Our target is an HPt domain-containing protein from Micrococcaceae: MAPAAAQDTPPPLVDPAALQDLGSQLDSPAVAEGFARDYTNMWDRRYQSLETSLQSGDEAAALDAVLSLKTSSAMVGGVRLAELARELEEAIRVRDANRARFLLQEVAESGNETVDELQLNFGDS

Our starting binder is a nanobody, numbered sequentially rather than by an antibody scheme: AVQLQASGGGFVQPGGSLRLSCAASGFTGPPNMMGWFRQAPGKEREFVSYIFLPTGSTYYEDSVKGRFTISRDNSKNTVYLQMNSLRAEDTATYYCAALQYDLELGRPKKYWGQGTQVTVSS

The predicted pose of the binder on its target:
């Protein structure tokens, strides 16, 4: 039986290879898990900061928040959320307020799903 | 070019204190993480502390908890390791490290500074 290459399984919401690579880079799987737990614990505050900066029109703060979201999401393997963050960054830079508002809703939904998926992978669940 | 400039090592008696600093330059924006590792002669390098630069969240190896404190400056380009209640077992070369996600490579990239020697002896 050939190894299943996940041809009938959709890609995971969180790619566990990303945290495995991070653990190797940090010489500590425990610190990589800590990064993932920190990511899930701060998600609500991160989202509120992004939302507030967009609502107030503080473009510098919004770019700071979305760039941090993009790289942190990629590091934990949240590939969909990282792509949404990239799209939102672009919308902010071109000042497309309608697209930014739409993408912020997508970020909220994908972020909640990403956090749930990460928490399912922790050893305390 | 990316550079990590570490300083603050030295010789100290047990129970004493030292403060290490590490300044990062050449990055586009602050790194995602910075931290400290140490390596005693004949031993493998071990993690000491990390700080996640966007949030300020910190992590410590168990043997240094309560004695060492990692912090960052407002620019998020310099981190410090305050080492209190030093013991002989803390003697090692201390290395600063930074980790930044490389979007083109699709993975994190780690950068190392030069080591700084910490010697704790009577």
């Amino acid at each position: 039986m050939a190894p299943a290459a996940a041809q009938d399984t959709p890609p995971p919401l969180v790619d566990p290879a990303a945290l495995q690579d991070l653990g190797s880079q940090l010489d500590s799987p425990a610190v990589a898990e800590g990064f993932a737990r920190d990511y899930t614990n701060m998600w609500d505050r991160r989202y509120q900061s992004l939302e507030t900066s967009l609502q107030s029109g503080d473009e510098a703060a919004a770019l700071d928040a979305v760039l941090s979201l993009k790289t942190s999401s990629a590091m934990v393997g949240g590939v969909r959320l990282a792509e949404l963050a990239r799209e939102l960054e672009e919308a902010i830079r071109v000042r497309d307020a309608n697209r930014a508002r739409f993408l912020l809703q997508e970020v909220a939904e994908s972020g909640n799903e990403t956090v749930d998926e990460l928490q399912l992978n922790f050893g305390d669940s | 070019a990316v550079q990590l400039q570490a300083s603050g090592g030295g010789f100290v008696q047990p129970g004493g204190s030292l403060r290490l600093s590490c300044a990062a330059s050449g990055f586009t924006g602050p790194p995602n993480m910075m931290g400290w590792f140490r390596q005693a002669p004949g031993k493998e390098r071990e993690f000491v502390s990390y700080i996640f630069l966007p949030t300020g969240s910190t992590y410590y190896e168990d043997s240094v908890k309560g004695r060492f404190t990692i912090s960052r400056d407002n620019s998020k380009n310099t981190v410090y390791l305050q080492m209190n209640s030093l013991r002989a077992e803390d003697t090692a070369t201390y290395y600063c490290a930074a980790l930044q996600y490389d979007l083109e490579l699709g993975r994190p990239k780690k950068y190392w500074g030069q080591g700084t020697q910490v010697t704790v002896s009577s």

The site is mostly helical. The target offers hydrophobic side chains, including Leu22, Leu26, Val31, Phe35, Ala74 and Met75, alongside charged Asp21, Asp27, Asp38, Arg46 and Lys70. The nanobody meets this surface with its three CDR loops and part of its framework. Every structure and binding outcome here comes from computation, not experiment.

## Round 1: Lys110Val

Predicted affinity after Lys110Val is about unchanged. In CDR3, valine gives up lysine's salt bridge to target Asp27, but still hydrogen-bonds to target Gln25, through backbone, and adds contact with target Leu26. The trade seems even, and the starting design remains the running best.

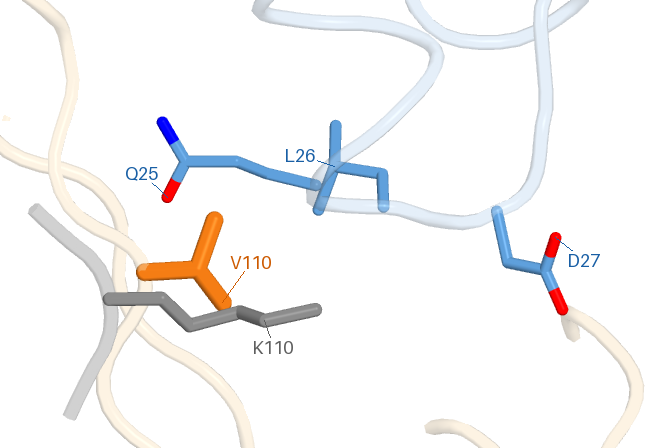
Lys110Val beside target Gln25, Leu26 and Asp27, with the old side chain gray, the new one orange and target residues blue. In every panel, a dashed line is a polar contact in that particular model; the description keeps to bonds found in a majority of the models.

## Round 2: Tyr50Lys + Tyr101Glu

The Tyr50Lys + Tyr101Glu variant, set against the running best, is a far weaker binder in the model. Binder Tyr50 ordinarily rests against target Leu26, and binder Tyr101 against target Ala74 and Met75. The variant cannot be placed reliably, so we can only infer that charges suit these hydrophobic patches poorly. Both tyrosines stay.

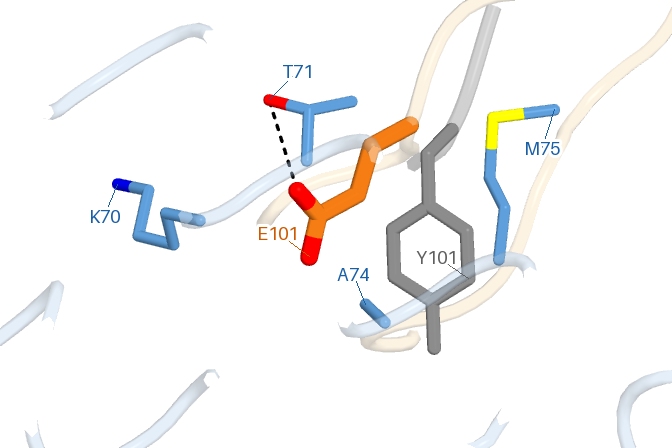
Tyr101Glu with target Lys70, Thr71, Ala74 and Met75.

## Round 3: Gly29Ser

Next is Gly29Ser, predicted to be indistinguishable from the running best. Neither residue at this CDR1 position keeps a lasting hold on the target, which probably explains why. We keep glycine.

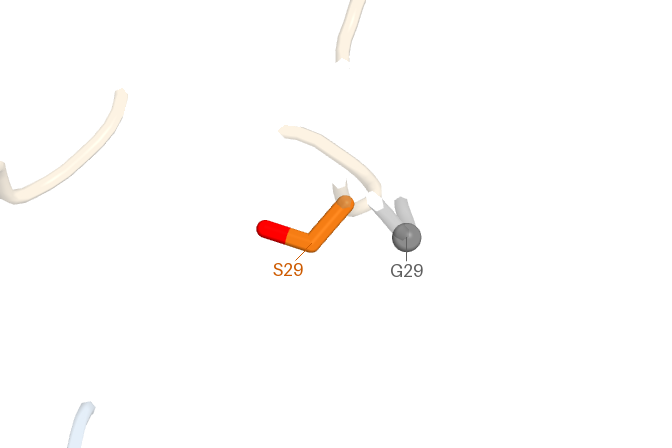
Gly29Ser, with no target residue near enough to draw.

## Round 4: Leu103Phe

When you put Leu103Phe into the binder, predicted affinity rises. Leucine in CDR3 reaches only target Lys70, while phenylalanine also covers target Thr71 and Ala74. A broad ring plausibly fits this stretch of helix better. Elsewhere, binder Thr55 gains a hydrogen bond to target Asp38. This becomes the running best.

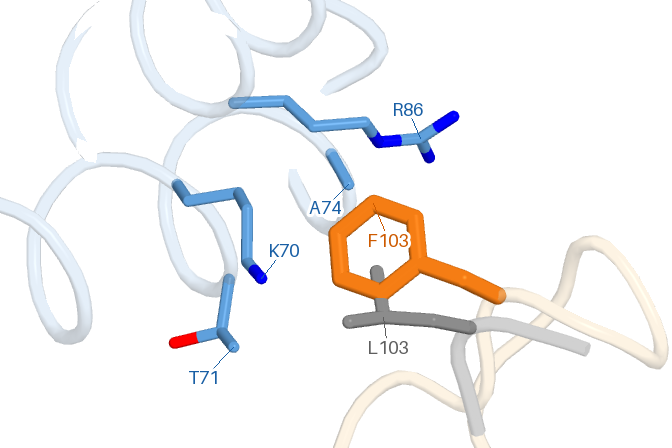
Leu103Phe with target Lys70, Thr71, Ala74 and Arg86.

## Round 5: Asn32Asp + Ser57Thr

My expectation, from the model, is that Asn32Asp + Ser57Thr strengthens binding. In CDR1, residue 32 trades a hydrogen bond to target Thr71 for simple contact and leaves target Met75. In CDR2, residue 57 loses its hydrogen bond to target Asp38 and only grazes the surface.

Those losses don't explain the gain. Shifts elsewhere may contribute, such as binder Met33 moving off target Phe35 and onto target Met75. Both mutations carry forward.

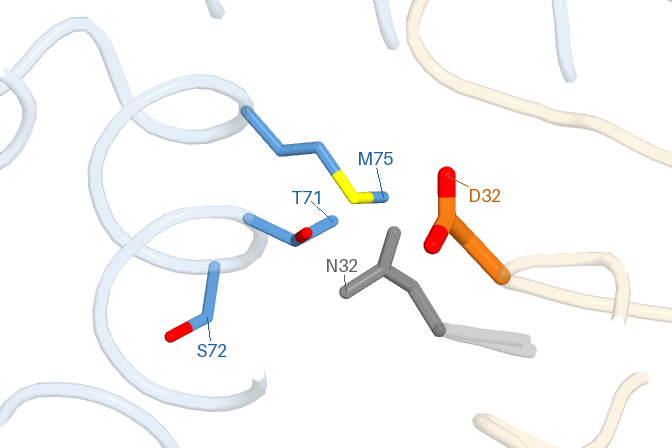
Asn32Asp with target Thr71, Ser72 and Met75.

## Round 6: Tyr101Phe

Computed affinity after Tyr101Phe is essentially unchanged. Either ring lies against target Ala74 and Met75, suggesting that the hydroxyl adds little. The running best keeps tyrosine.

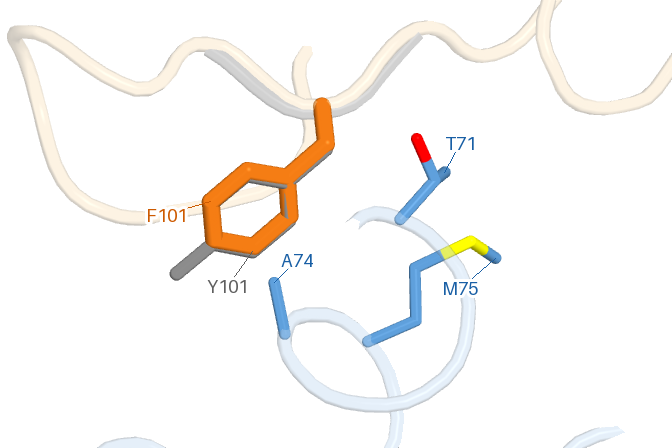
Tyr101Phe with target Thr71, Ala74 and Met75.

## Round 7: Tyr50Glu + Phe52Leu

The Tyr50Glu + Phe52Leu variant is predicted to bind far more weakly than the running best. Binder Tyr50 touches target Leu26 and Val31 and hydrogen-bonds to the Leu26 backbone; glutamate keeps only the Val31 contact. Binder residue 52 holds target Phe35 but loses target Ser72. A carboxylate against hydrophobic surface is probably costly, though the lost ring at 52 may also matter. Neither mutation is kept.

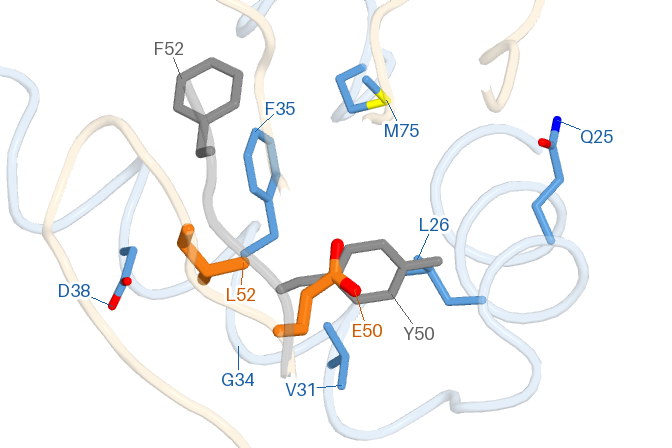
Tyr50Glu + Phe52Leu with target residues including Leu26, Val31 and Phe35.

## Round 8: Phe103Arg + Arg107Thr

Now take Phe103Arg + Arg107Thr: predicted to be looser than the running best. Arginine finds no stable partner to replace the ring's contacts with target Lys70 and Ala74, perhaps because the lysine repels it. Binder residue 107 exchanges a salt bridge to target Asp21 for a glancing touch. Either loss could hurt, and we drop the pair.

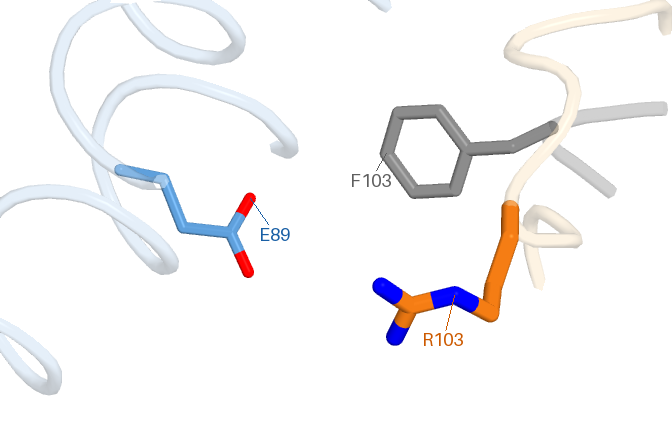
Phe103Arg with target Glu89, the old binder overlaid on the new pose.

## Round 9: Phe52Trp + Phe103Leu

When you put Phe52Trp + Phe103Leu into the binder, modelled affinity falls sharply. Leucine undoes round 4, losing target Ala74 and only brushing target Lys70. Tryptophan keeps target Phe35 and Ser72 and adds target Met75, which binder Met33 loses. The reversal probably explains part of the drop, and the bulkier ring may unsettle its neighbours. Both phenylalanines stay.

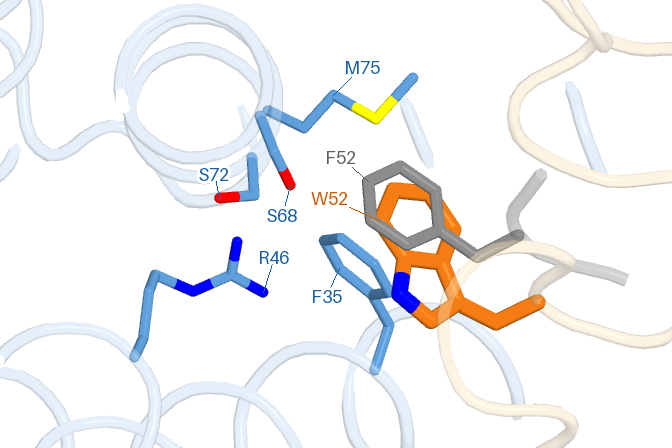
Phe52Trp with target Phe35, Arg46, Ser68, Ser72 and Met75.

## Round 10: Phe52Leu + Phe103Arg

My reading of the prediction is that Phe52Leu + Phe103Arg greatly weakens binding. Leucine stays on target Phe35 but swaps target Ser72 for Asp38. Arginine replaces the ring's packing with a positive charge near target Lys70, a likely repulsion. Binder Lys110 also loses its salt bridge to target Asp27. The running best stands.

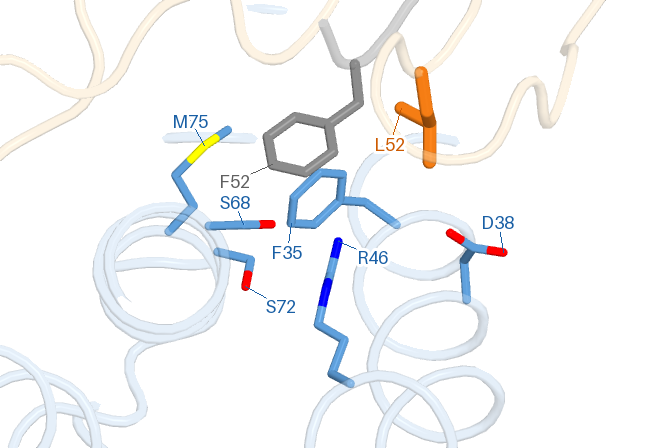
Phe52Leu with target residues including Phe35, Asp38 and Ser72.

## Round 11: Tyr101Ile + Phe103Gln

Predicted affinity after Tyr101Ile + Phe103Gln is reduced. Isoleucine preserves tyrosine's contacts with target Ala74 and Met75, whereas glutamine lets go of target Lys70 and Ala74. That points toward binder position 103, where even an uncharged polar side chain seems a poor substitute, although the pair doesn't isolate it. Neither carries forward.

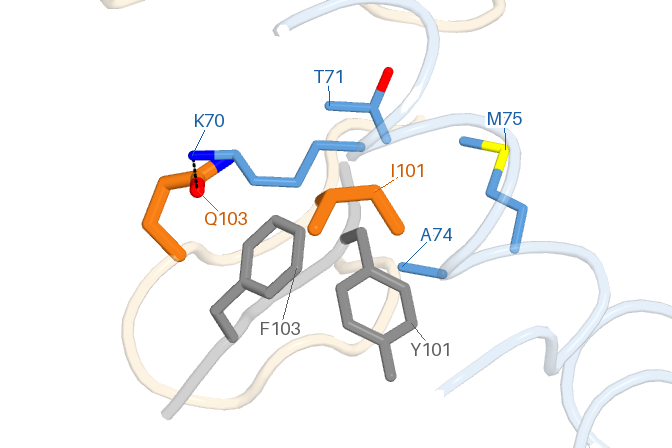
Tyr101Ile + Phe103Gln with target Lys70, Thr71, Ala74 and Met75.

## Round 12: Leu53Pro + Thr55Ser

The Leu53Pro + Thr55Ser variant, set against the running best, is computed to be an equivalent binder. Binder residue 53 has no consistent target contact either way. Serine keeps threonine's contact with target Met42 and adds a hydrogen bond to target Asp38. Other contacts come and go, apparently cancelling out, so we leave these mutations behind.

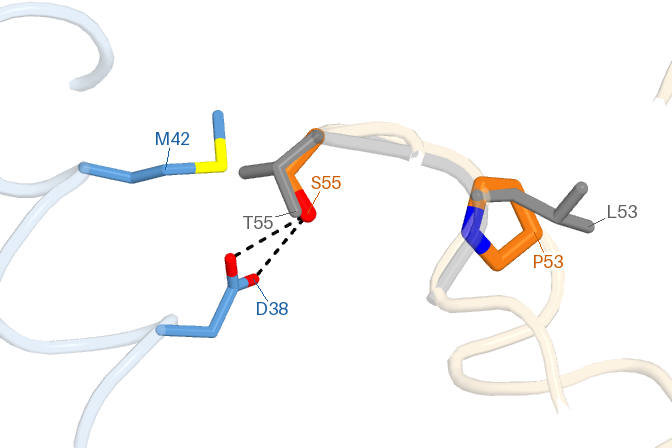
Leu53Pro + Thr55Ser with target Asp38 and Met42, the old binder overlaid on the new pose.

## Round 13: Leu99Lys + Tyr101Ile

Consider Leu99Lys + Tyr101Ile: far looser than the running best, by prediction. Binder Leu99 nestles among target Leu22, Gln25 and Leu26. Lysine trades that for a hydrogen bond to the target's Gln25 backbone and a salt bridge to its Asp27. Isoleucine still covers target Ala74 and Met75, so the likelier problem is that lysine's polar bonds can't repay the lost hydrophobic burial. We keep neither.

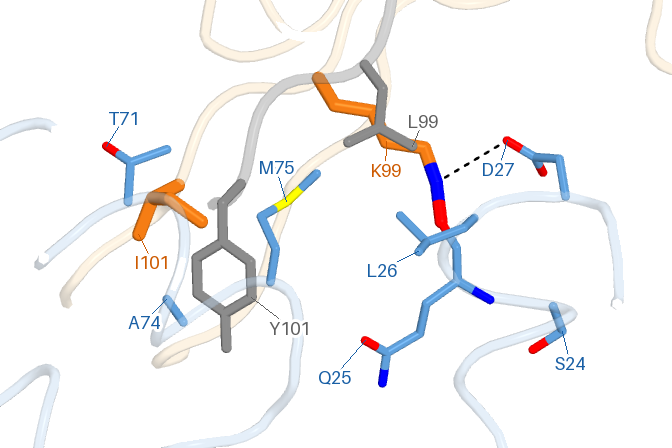
Leu99Lys + Tyr101Ile with target residues including Gln25, Leu26, Asp27, Ala74 and Met75.

## Round 14: Phe52Tyr + Arg107Thr

When you put Phe52Tyr + Arg107Thr into the binder, predicted affinity rises. Tyrosine keeps a ring on target Phe35, though contact with target Ser72 goes. Threonine replaces the salt bridge to target Asp21 with a hydrogen bond, and binder Phe103 picks up target Thr71. These contacts don't reveal which mutation helps, and together they give us the new running best.

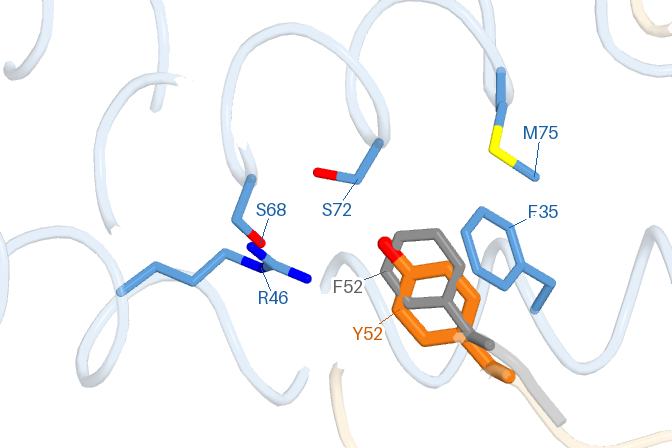
Phe52Tyr with target Phe35, Arg46, Ser68, Ser72 and Met75.

## Round 15: Tyr52Arg + Glu104Asp

Going by the model, I expect that Tyr52Arg + Glu104Asp weakens binding severely. Arginine still touches target Phe35 and adds a hydrogen bond to target Ser72, but it brings positive charge close to target Arg46. Binder residue 104 has no regular target partner in either form, so repulsion and the missing ring are the likelier causes. The pair is dropped.

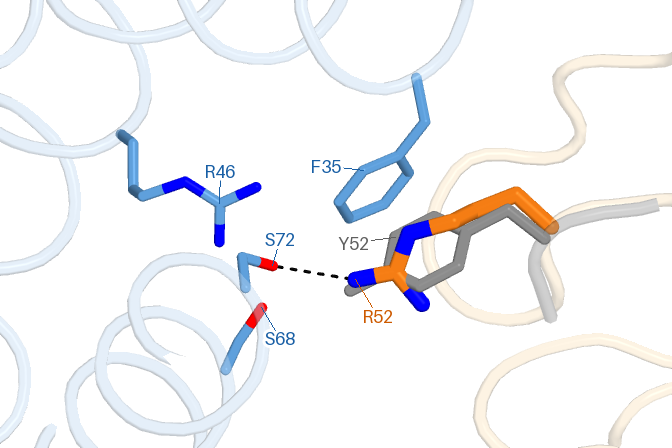
Tyr52Arg with target Phe35, Arg46, Ser68 and Ser72.

## Round 16: Tyr52Phe + Glu104Asp

Computed affinity after Tyr52Phe + Glu104Asp is reduced. Phenylalanine holds target Phe35 and regains target Ser72, while binder Phe103 loses target Thr71. Binder residue 104 again stays off the target. With round 14, this hints that the hydroxyl at 52 helps, though no hydrogen bond to the target explains it and Glu104Asp could act indirectly. Neither is kept.

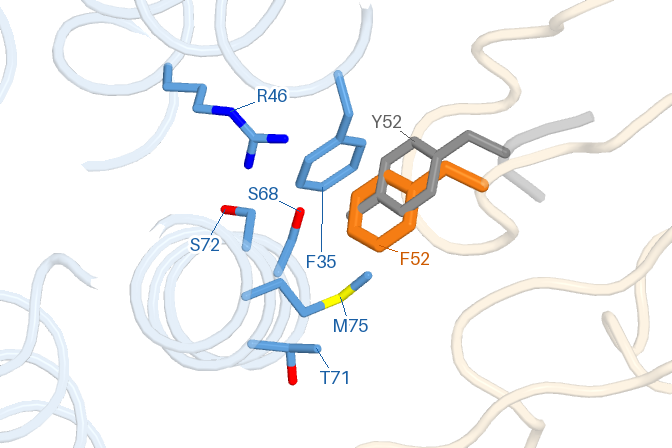
Tyr52Phe with target residues including Phe35, Thr71 and Ser72.

## What this target wants

The best design overall comes from round 14. It carries Asn32Asp + Phe52Tyr + Ser57Thr + Leu103Phe + Arg107Thr, has a confidently modelled interface, and is predicted to bind far better than the start.

Here is its sequence: AVQLQASGGGFVQPGGSLRLSCAASGFTGPPDMMGWFRQAPGKEREFVSYIYLPTGTTYYEDSVKGRFTISRDNSKNTVYLQMNSLRAEDTATYYCAALQYDFELGTPKKYWGQGTQVTVSS

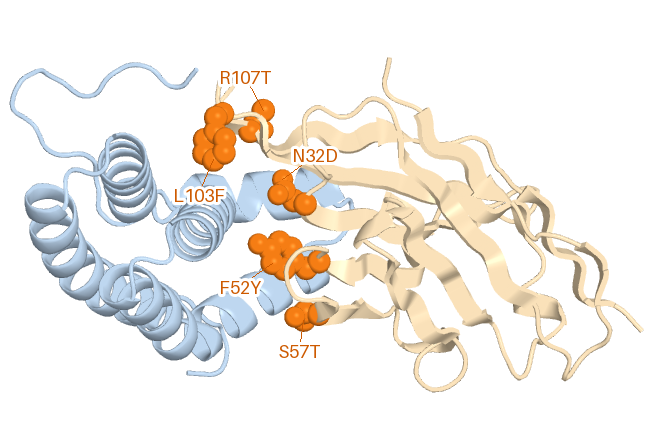
The final complex, with the target pale blue, the binder pale orange and side chains that differ from the start as orange spheres.

The predictions favor a binder that covers this site with rings and hydrophobic side chains. The clearest case is phenylalanine at 103, across target Lys70, Thr71 and Ala74. Paired mutations also support tyrosine at 50 against target Leu26 and Val31, tyrosine at 52 on target Phe35, and leucine at 99 against target Leu22 and Leu26. At 101, tyrosine and phenylalanine serve about equally over target Ala74 and Met75.

Among the binder's polar positions, the predictions favor Asp32 together with Thr57, and Thr107 together with Tyr52, while the salt bridge from Lys110 looks replaceable. They disfavor trading the hydrophobic contacts at 50, 99 or 101 for charges, even when a salt bridge forms. They also argue against giving up the ring at 52 or 103, or placing a positive charge there, beside the target's Arg46 or Lys70.